User: The target is the laminin G-like domain of the Caenorhabditis elegans cadherin EGF LAG seven-pass G-type receptor fmi-1: RGHSLFEEESFVLYQPSQVSVPFEVSFEFRTSRADMQVFALEFTQRSVHYNLEVDDGTLKYNIGDSEVELPAPEVTSKHWMNVVIKFEADSVATSINGIYSAEAKASISDMNLESLYFGIAPGTGHPSRFEGCIRNVLVDGRSISVKKKGKTRAGC

The starting design is a 92-residue minibinder: MKKVEIEVLESKEGKYVFRVGGMIFEFKDGKVHARHDKKKKKKKESKKERKLYRRVLRLLIKYLVENPNNIDLDEIIEKIEEKEPIEIELIQ

Co-folded model of the target and the binder:
């Protein structure tokens, strides 16, 4: 089911329990906005976090001090983009639509998943500028419960 | 006219590896994988240079993925140069 983040205060927060590296997060999104926050993930150890954003029409992600651009064209096309993120002890790989991928080094062995964020930056409590739709959020292939959300609309 | 350099690190049947703007892109089996170039020092790019590289890369990757079994780099470069007021230099 789709969740649409149409308004400034729209966000979704998930807090799964007892998930440790290595694990996989997947979701789908679509947007026409060239600059926005898409997704963030925090570990309980808080020494590093993952951040995915659109920057001038290009997807990029950060993990710690590493910043990597994803080679996916047409990010703002309003077509559904399938995102798969694999968190491993020494790296974080992000793939789009099973075709475009990038890899960044990271030192995250045995870290525990704390929170997933859509439409909100970690630790701020303020919604990001996300505009578009998100659906099918999974951790290790399983749906997870929403912990907190702001304004969202069904009907993407 | 603006210039964009694309270094071809590998070019063989079914596989291409490019270096552009401090990033390495591997094209194989209809898929594209990007990573940082570990052996290059970080290069500071202006926002204008970064935008130009992004536009060129989006077109290059699009054309590679559209015809993964019949790649002609010179033809792809010509198609990009028709769309953008740029000159692309392939470096071996």
């Amino acid at each position: 089911r789709g969740h649409s983040l149409f308004e400034e205060e729209s966000f979704v927060l998930y807090q799964p329990s007892q998930v440790s590296v290595p694990f996989e997060v997947s979701f789908e999104f679509r947007t026409s906005r060239a600059d926005m926050q898409v997704f963030a993930l925090e570990f309980t150890q808080r020494s590093v976090h993952y951040n995915l954003e659109v920057d001038d029409g290009t997807l990029k992600y950060n993990i710690g001090d590493s910043e990597v651009e994803l080679p996916a064209p047409e990010v703002t096309s309003k077509h559904w983009m399938n995102v798969v993120i694999k968190f491993e002890a020494d790296s974080v790989a992000t793939s789009i639509n099973g075709i475009y991928s990038a890899e960044a080094k990271a030192s995250i062995s045995d870290m525990n998943l704390e929170s997933l964020y859509f439409g909100i930056a970690p630790g701020t409590g303020h919604p990001s500028r996300f505009e578009g739709c998100i659906r099918n959020v999974l951790v290790d292939g399983r749906s997870i419960s929403v912990k907190k959300k702001g304004k969202t609309r069904a009907g993407c | 006219m603006k210039k964009v350099e694309i270094e071809v690190l590998e070019s063989k049947e079914g596989k291409y590896v490019f270096r552009v703007g401090g990033m390495i892109f591997e094209f194989k089996d209809g898929k594209v994988h990007a990573r940082h170039d570990k052996k290059k020092k970080k290069k500071k790019e202006s926002k204008k240079e970064r935008k130009l590289y992004r536009r060129v890369l989006r077109l290059l990757i699009k054309y590679l993925v559209e015809n993964p079994n019949n790649i002609d780099l010179d033809e792809i470069i010509e198609k990009i140069e028709e769309k953008e007021p740029i000159e692309i230099e392939l470096i071996q």

Where do they meet?

Reply: Binder strand 4 pairs with the target strand running from Ile99 to Glu103. Binder helix 1 lies across the target's Pro71, Pro73 and Tyr100, and reaches its acidic Asp55, Asp56, Glu69 and Glu74. Every structure and binding effect here is computed, not measured. Each mutant is compared with the incumbent, the best design so far.

User: In the binder's helix, Lys62 forms a salt bridge with target Glu74, and Val65 rests against target Ile99 and Tyr100. Which way does affinity move with Lys62His plus Val65Ala?

Reply: Downward, in the prediction. Neither new residue keeps a steady contact. Histidine is short and mostly neutral, and alanine covers little surface, so either swap could be responsible.

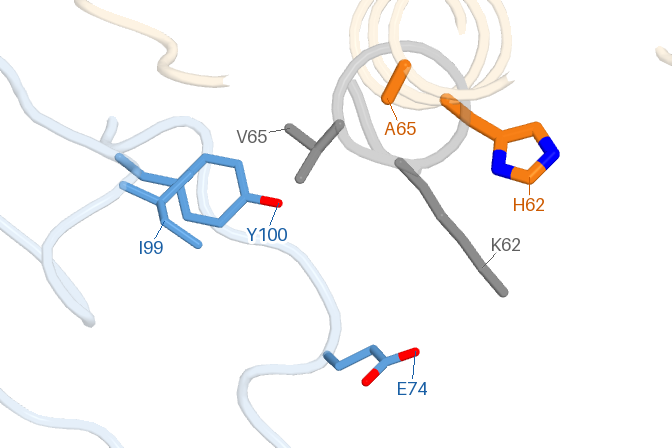
Lys62His and Val65Ala near target Glu74, Ile99 and Tyr100, with old side chains gray, new ones orange and target residues blue. These views use one predicted model apiece and draw its polar contacts as dashes; the text counts only contacts that most of the models share.

User: Val32, on strand 4, touches target Pro71 and Tyr100, and its backbone bonds to Ile99 and Ser101. Is binding better after Val32Ile?

Reply: Predicted binding is about the same, so valine stays. Isoleucine makes the same contacts, probably because it too is a branched hydrophobic residue suited to strands.

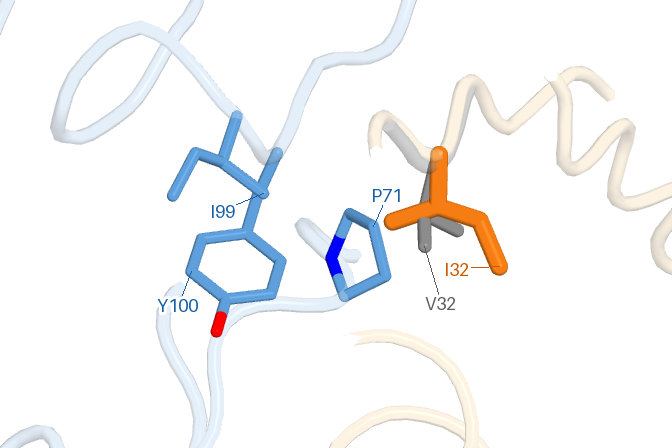
Val32Ile beside target Pro71, Ile99 and Tyr100.

User: Arg54, in the helix, makes salt bridges with target Asp55 and Glu69 and touches Thr58, though it sits near the target's positive Lys60. Does Arg54Gly sacrifice binding strength?

Reply: Yes, predicted strength drops. Glycine only grazes target Thr58. It likely suffers from having no side chain to offer, and it may loosen the helix.

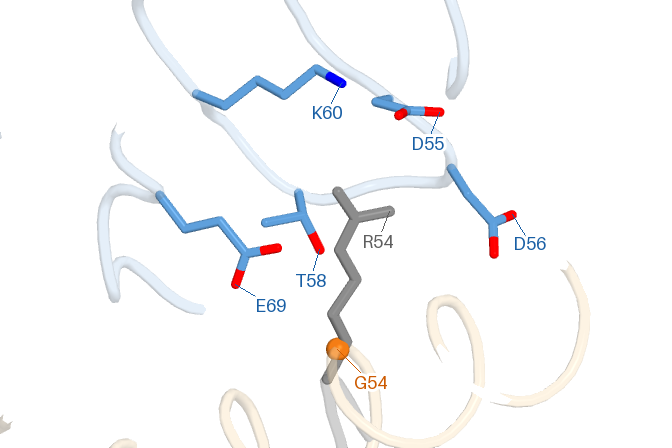
Arg54Gly with target Asp55, Asp56, Thr58, Lys60 and Glu69.

User: Might Arg54Leu with Val65Ala, changing those same contacts with the target's acids and its Ile99 and Tyr100, bind more poorly?

Reply: Yes, poorer binding is expected. Leu54 lies against target Glu69 but cannot hydrogen-bond to it, and Ala65 again loses contact. Their separate costs are unknown.

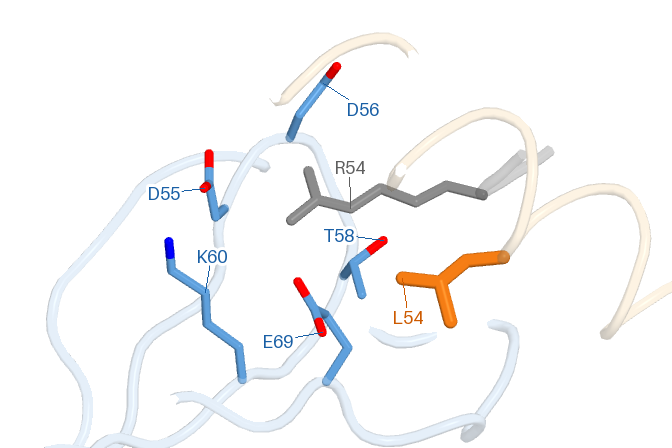
Arg54Leu with target Asp55, Asp56, Thr58, Lys60 and Glu69.

User: Val32 sits against target Pro71 and Tyr100, and Lys38, in a binder loop, is near the target's like-charged Lys105. Val32Arg with Lys38Gln would impair recognition. True?

Reply: True, and severely, by prediction. The mutant finds no reliable binding position. Forcing a charge into a hydrophobic spot is a plausible cause, though Val32Arg isn't tested alone.

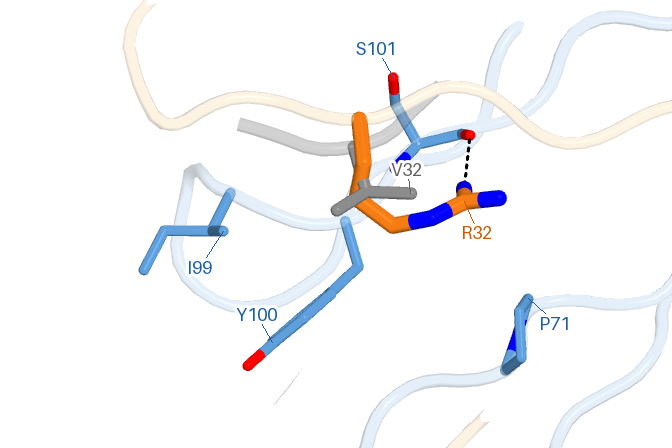
Val32Arg near target Pro71, Ile99, Tyr100 and Ser101.

User: Val17, on strand 2, has no steady target contact, while Arg54 bridges target Asp55 and Glu69. Where does affinity go with Val17Ile plus Arg54Asn?

Reply: Upward in the model, making this the incumbent. Ile17 stays out of contact, while Asn54 touches target Thr58 and hydrogen-bonds to Glu69. Binder Arg50, Arg55 and Leu57 gain contacts with target Glu69, Asp56 and Pro71, respectively. A compact polar residue may let the helix settle better, but the swaps share the credit.

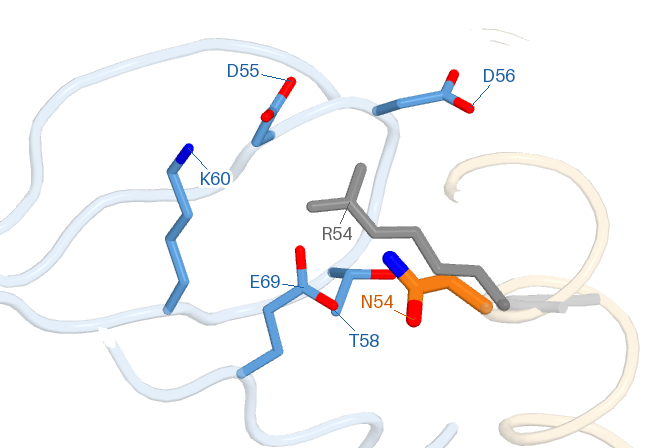
Arg54Asn with target Asp55, Asp56, Thr58, Lys60 and Glu69.

User: Lys62 now lies along target Pro73 while pairing with Glu74. Does Lys62Thr improve binding?

Reply: No, predicted binding is far worse. Threonine hardly reaches target Pro73, and the salt bridge disappears. This position seems to need length and positive charge.

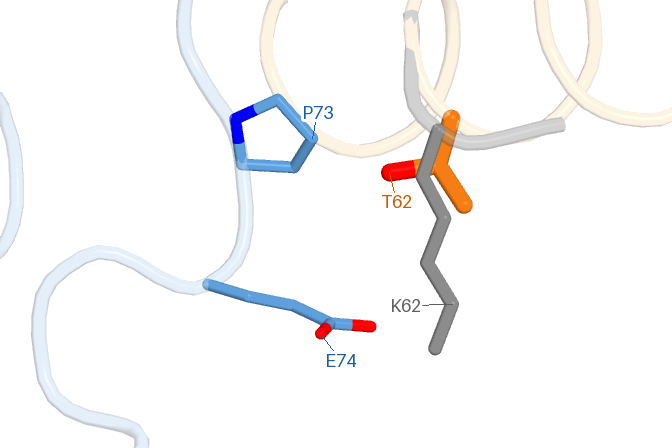
Lys62Thr beside target Pro73 and Glu74.

User: Arg58, in the helix, hydrogen-bonds to target Thr58 and the Asp56 backbone, and touches Gly57, Pro71 and Ala72. Does Arg58Leu cost binding strength?

Reply: Yes, the computed strength falls. Leucine keeps only target Pro71, and binder residues 54, 55 and 57 lose contacts too. Arginine's polar tip probably anchors this stretch of helix.

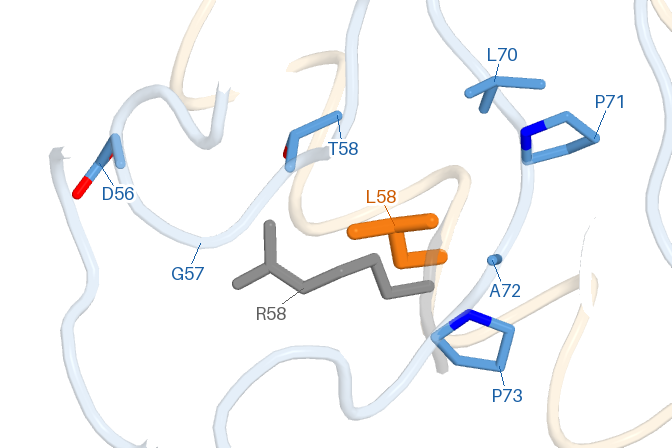
Arg58Leu among target Asp56, Gly57, Thr58, Pro71, Ala72 and Pro73.

User: Gly30, in a binder loop, brushes target Ile99. His33, on strand 4, hydrogen-bonds to target Ser101 and touches Ala102 and Glu103. Might Gly30Ile with His33Leu bind more poorly?

Reply: Yes, much poorer binding is expected. Ile30 adds no real contact, and Leu33 touches target Ser101 and Ala102 without the hydrogen bond. Losing that bond, or glycine's flexibility, could explain it.

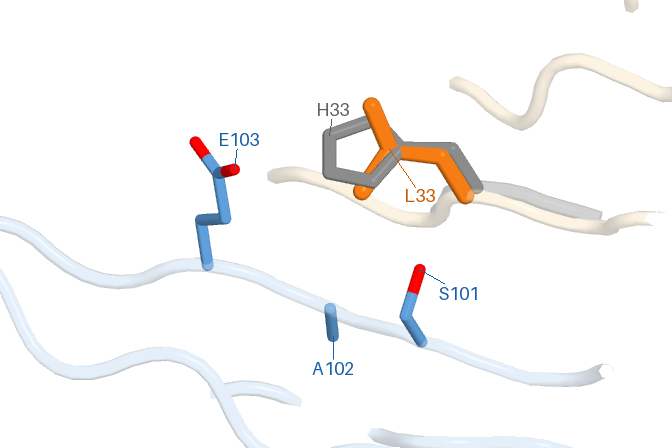
His33Leu against target Ser101, Ala102 and Glu103.

User: Phe25, on strand 3, starts out against target Pro71 but has no steady contact in the incumbent. Phe25Met would impair recognition. True?

Reply: Not true. Predicted recognition improves, and this becomes the incumbent. Methionine makes no steady contact either, so the interface doesn't explain the gain.

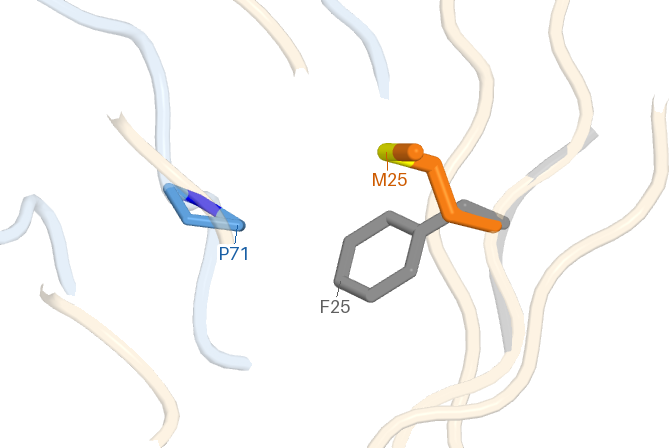
Phe25Met near target Pro71.

User: Arg55, in the helix, forms a salt bridge with target Asp56. Which way does Arg55His move affinity?

Reply: Downward, as modelled. Histidine loses touch with the target, and binder His36 and Arg58 each lose a hydrogen bond. It probably lacks the reach and charge that the aspartate favors.

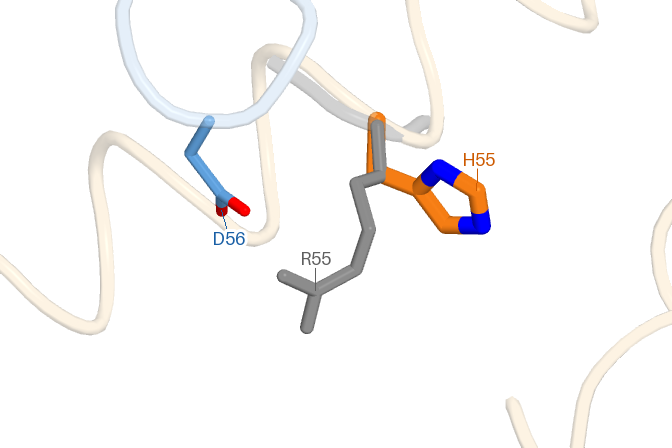
Arg55His beside target Asp56.

User: Asn54 touches target Thr58 and hydrogen-bonds to Glu69. Is binding better after Asn54His?

Reply: No, it's predicted to be worse. Histidine keeps both contacts, but binder Arg50 no longer rests on target Glu69, and binder Arg55 loses its salt bridge. The bulkier ring may displace its neighbors.

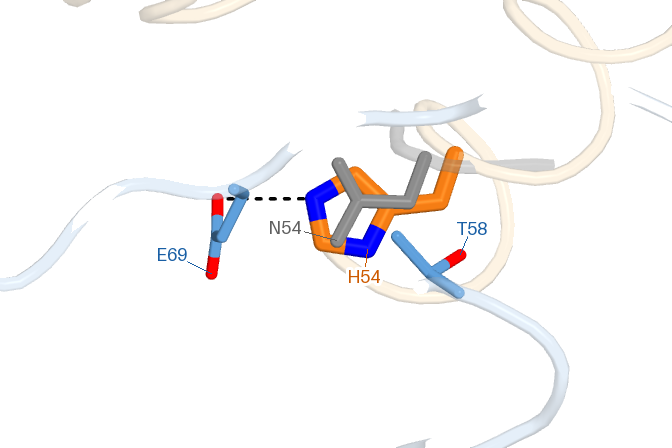
Asn54His with target Thr58 and Glu69.

User: Lys31, on strand 4, skims target Gly98 and Ile99, and Leu57, in the helix, rests on target Pro71. Does Lys31Leu with Leu57Met sacrifice strength?

Reply: Yes, in the prediction. Both positions keep their contacts, but binder His36 and Asn54 lose hydrogen bonds, and binder Val65 leaves target Tyr100. That suggests a small shift, attributable to neither swap alone.

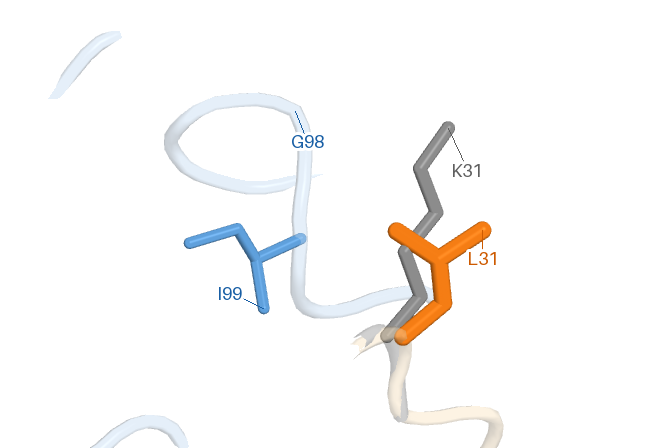
Lys31Leu near target Gly98 and Ile99.

User: Arg58 bonds to target Asp56 and Thr58, and Ile61, in the helix, nestles against target Pro71, Pro73 and Tyr100. Might Arg58His with Ile61Tyr bind more poorly?

Reply: Yes, far poorer binding is expected, with no dependable bound arrangement. Histidine may fall short of arginine's partners, tyrosine may crowd the patch, or both.

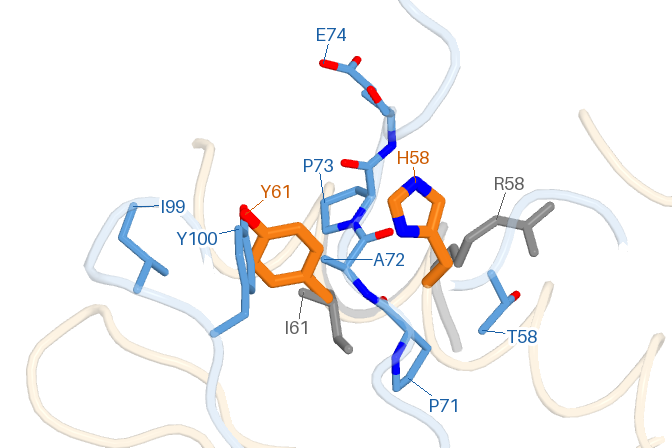
Arg58His and Ile61Tyr laid onto the earlier design's pose, with target Thr58, Pro71, Ala72, Pro73, Glu74, Ile99 and Tyr100.

User: Ala34, on strand 4, makes just a backbone hydrogen bond with target Ser101. Ala34Phe would impair recognition. True?

Reply: Not true. Recognition is predicted to improve, and the swap is kept. Phenylalanine preserves the bond and presses against target Leu70, Pro71 and Tyr100, while binder Met23 gains contact with Pro71. The ring probably fills hydrophobic space that alanine leaves empty.

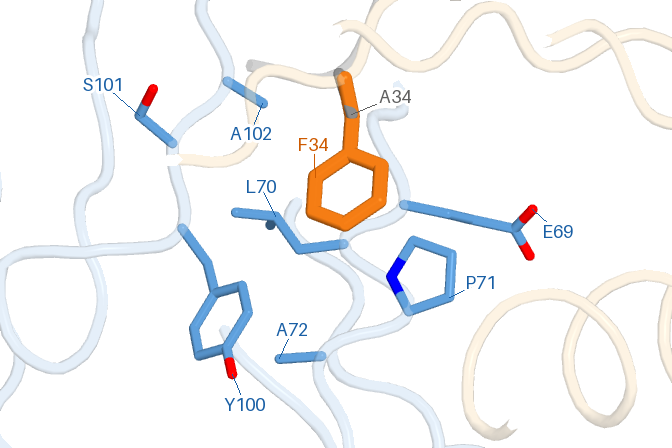
Ala34Phe among target Glu69, Leu70, Pro71, Ala72, Tyr100, Ser101 and Ala102.

User: Which design is best overall?

Reply: That mutant, carrying Val17Ile, Phe25Met, Ala34Phe and Arg54Asn. It has a confidently modelled interface and is predicted to bind far better than the start. Its sequence is: MKKVEIEVLESKEGKYIFRVGGMIMEFKDGKVHFRHDKKKKKKKESKKERKLYNRVLRLLIKYLVENPNNIDLDEIIEKIEEKEPIEIELIQ

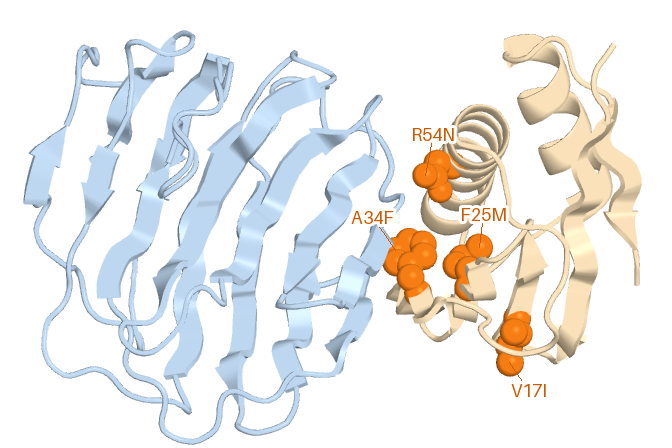
The final complex, with the target pale blue, the binder pale orange and side chains that differ from the start as orange spheres.

User: So what does this target want from a binder?

Reply: The predictions favor a strand, binder residues 32 to 34, paired with the target's Ile99 and Ser101. It carries valine or isoleucine at 32, a hydrogen-bonding histidine at 33 and an aromatic ring at 34. Binder Leu57 and Ile61 help cover the target's hydrophobic patch around Pro71 and Tyr100.

Around that patch, they favor long, positive binder side chains: Arg55 for target Asp56, Arg58 for the target's Asp56 backbone and Thr58, and Lys62 for target Glu74. Binder position 54 does best with compact, polar asparagine, seen only alongside Ile17.

Avoid shortening those positive residues, or putting glycine or histidine at 54. On evidence from paired swaps only, be wary of charge at 32, leucine at 33 or 54, bulk at 61 and alanine at 65.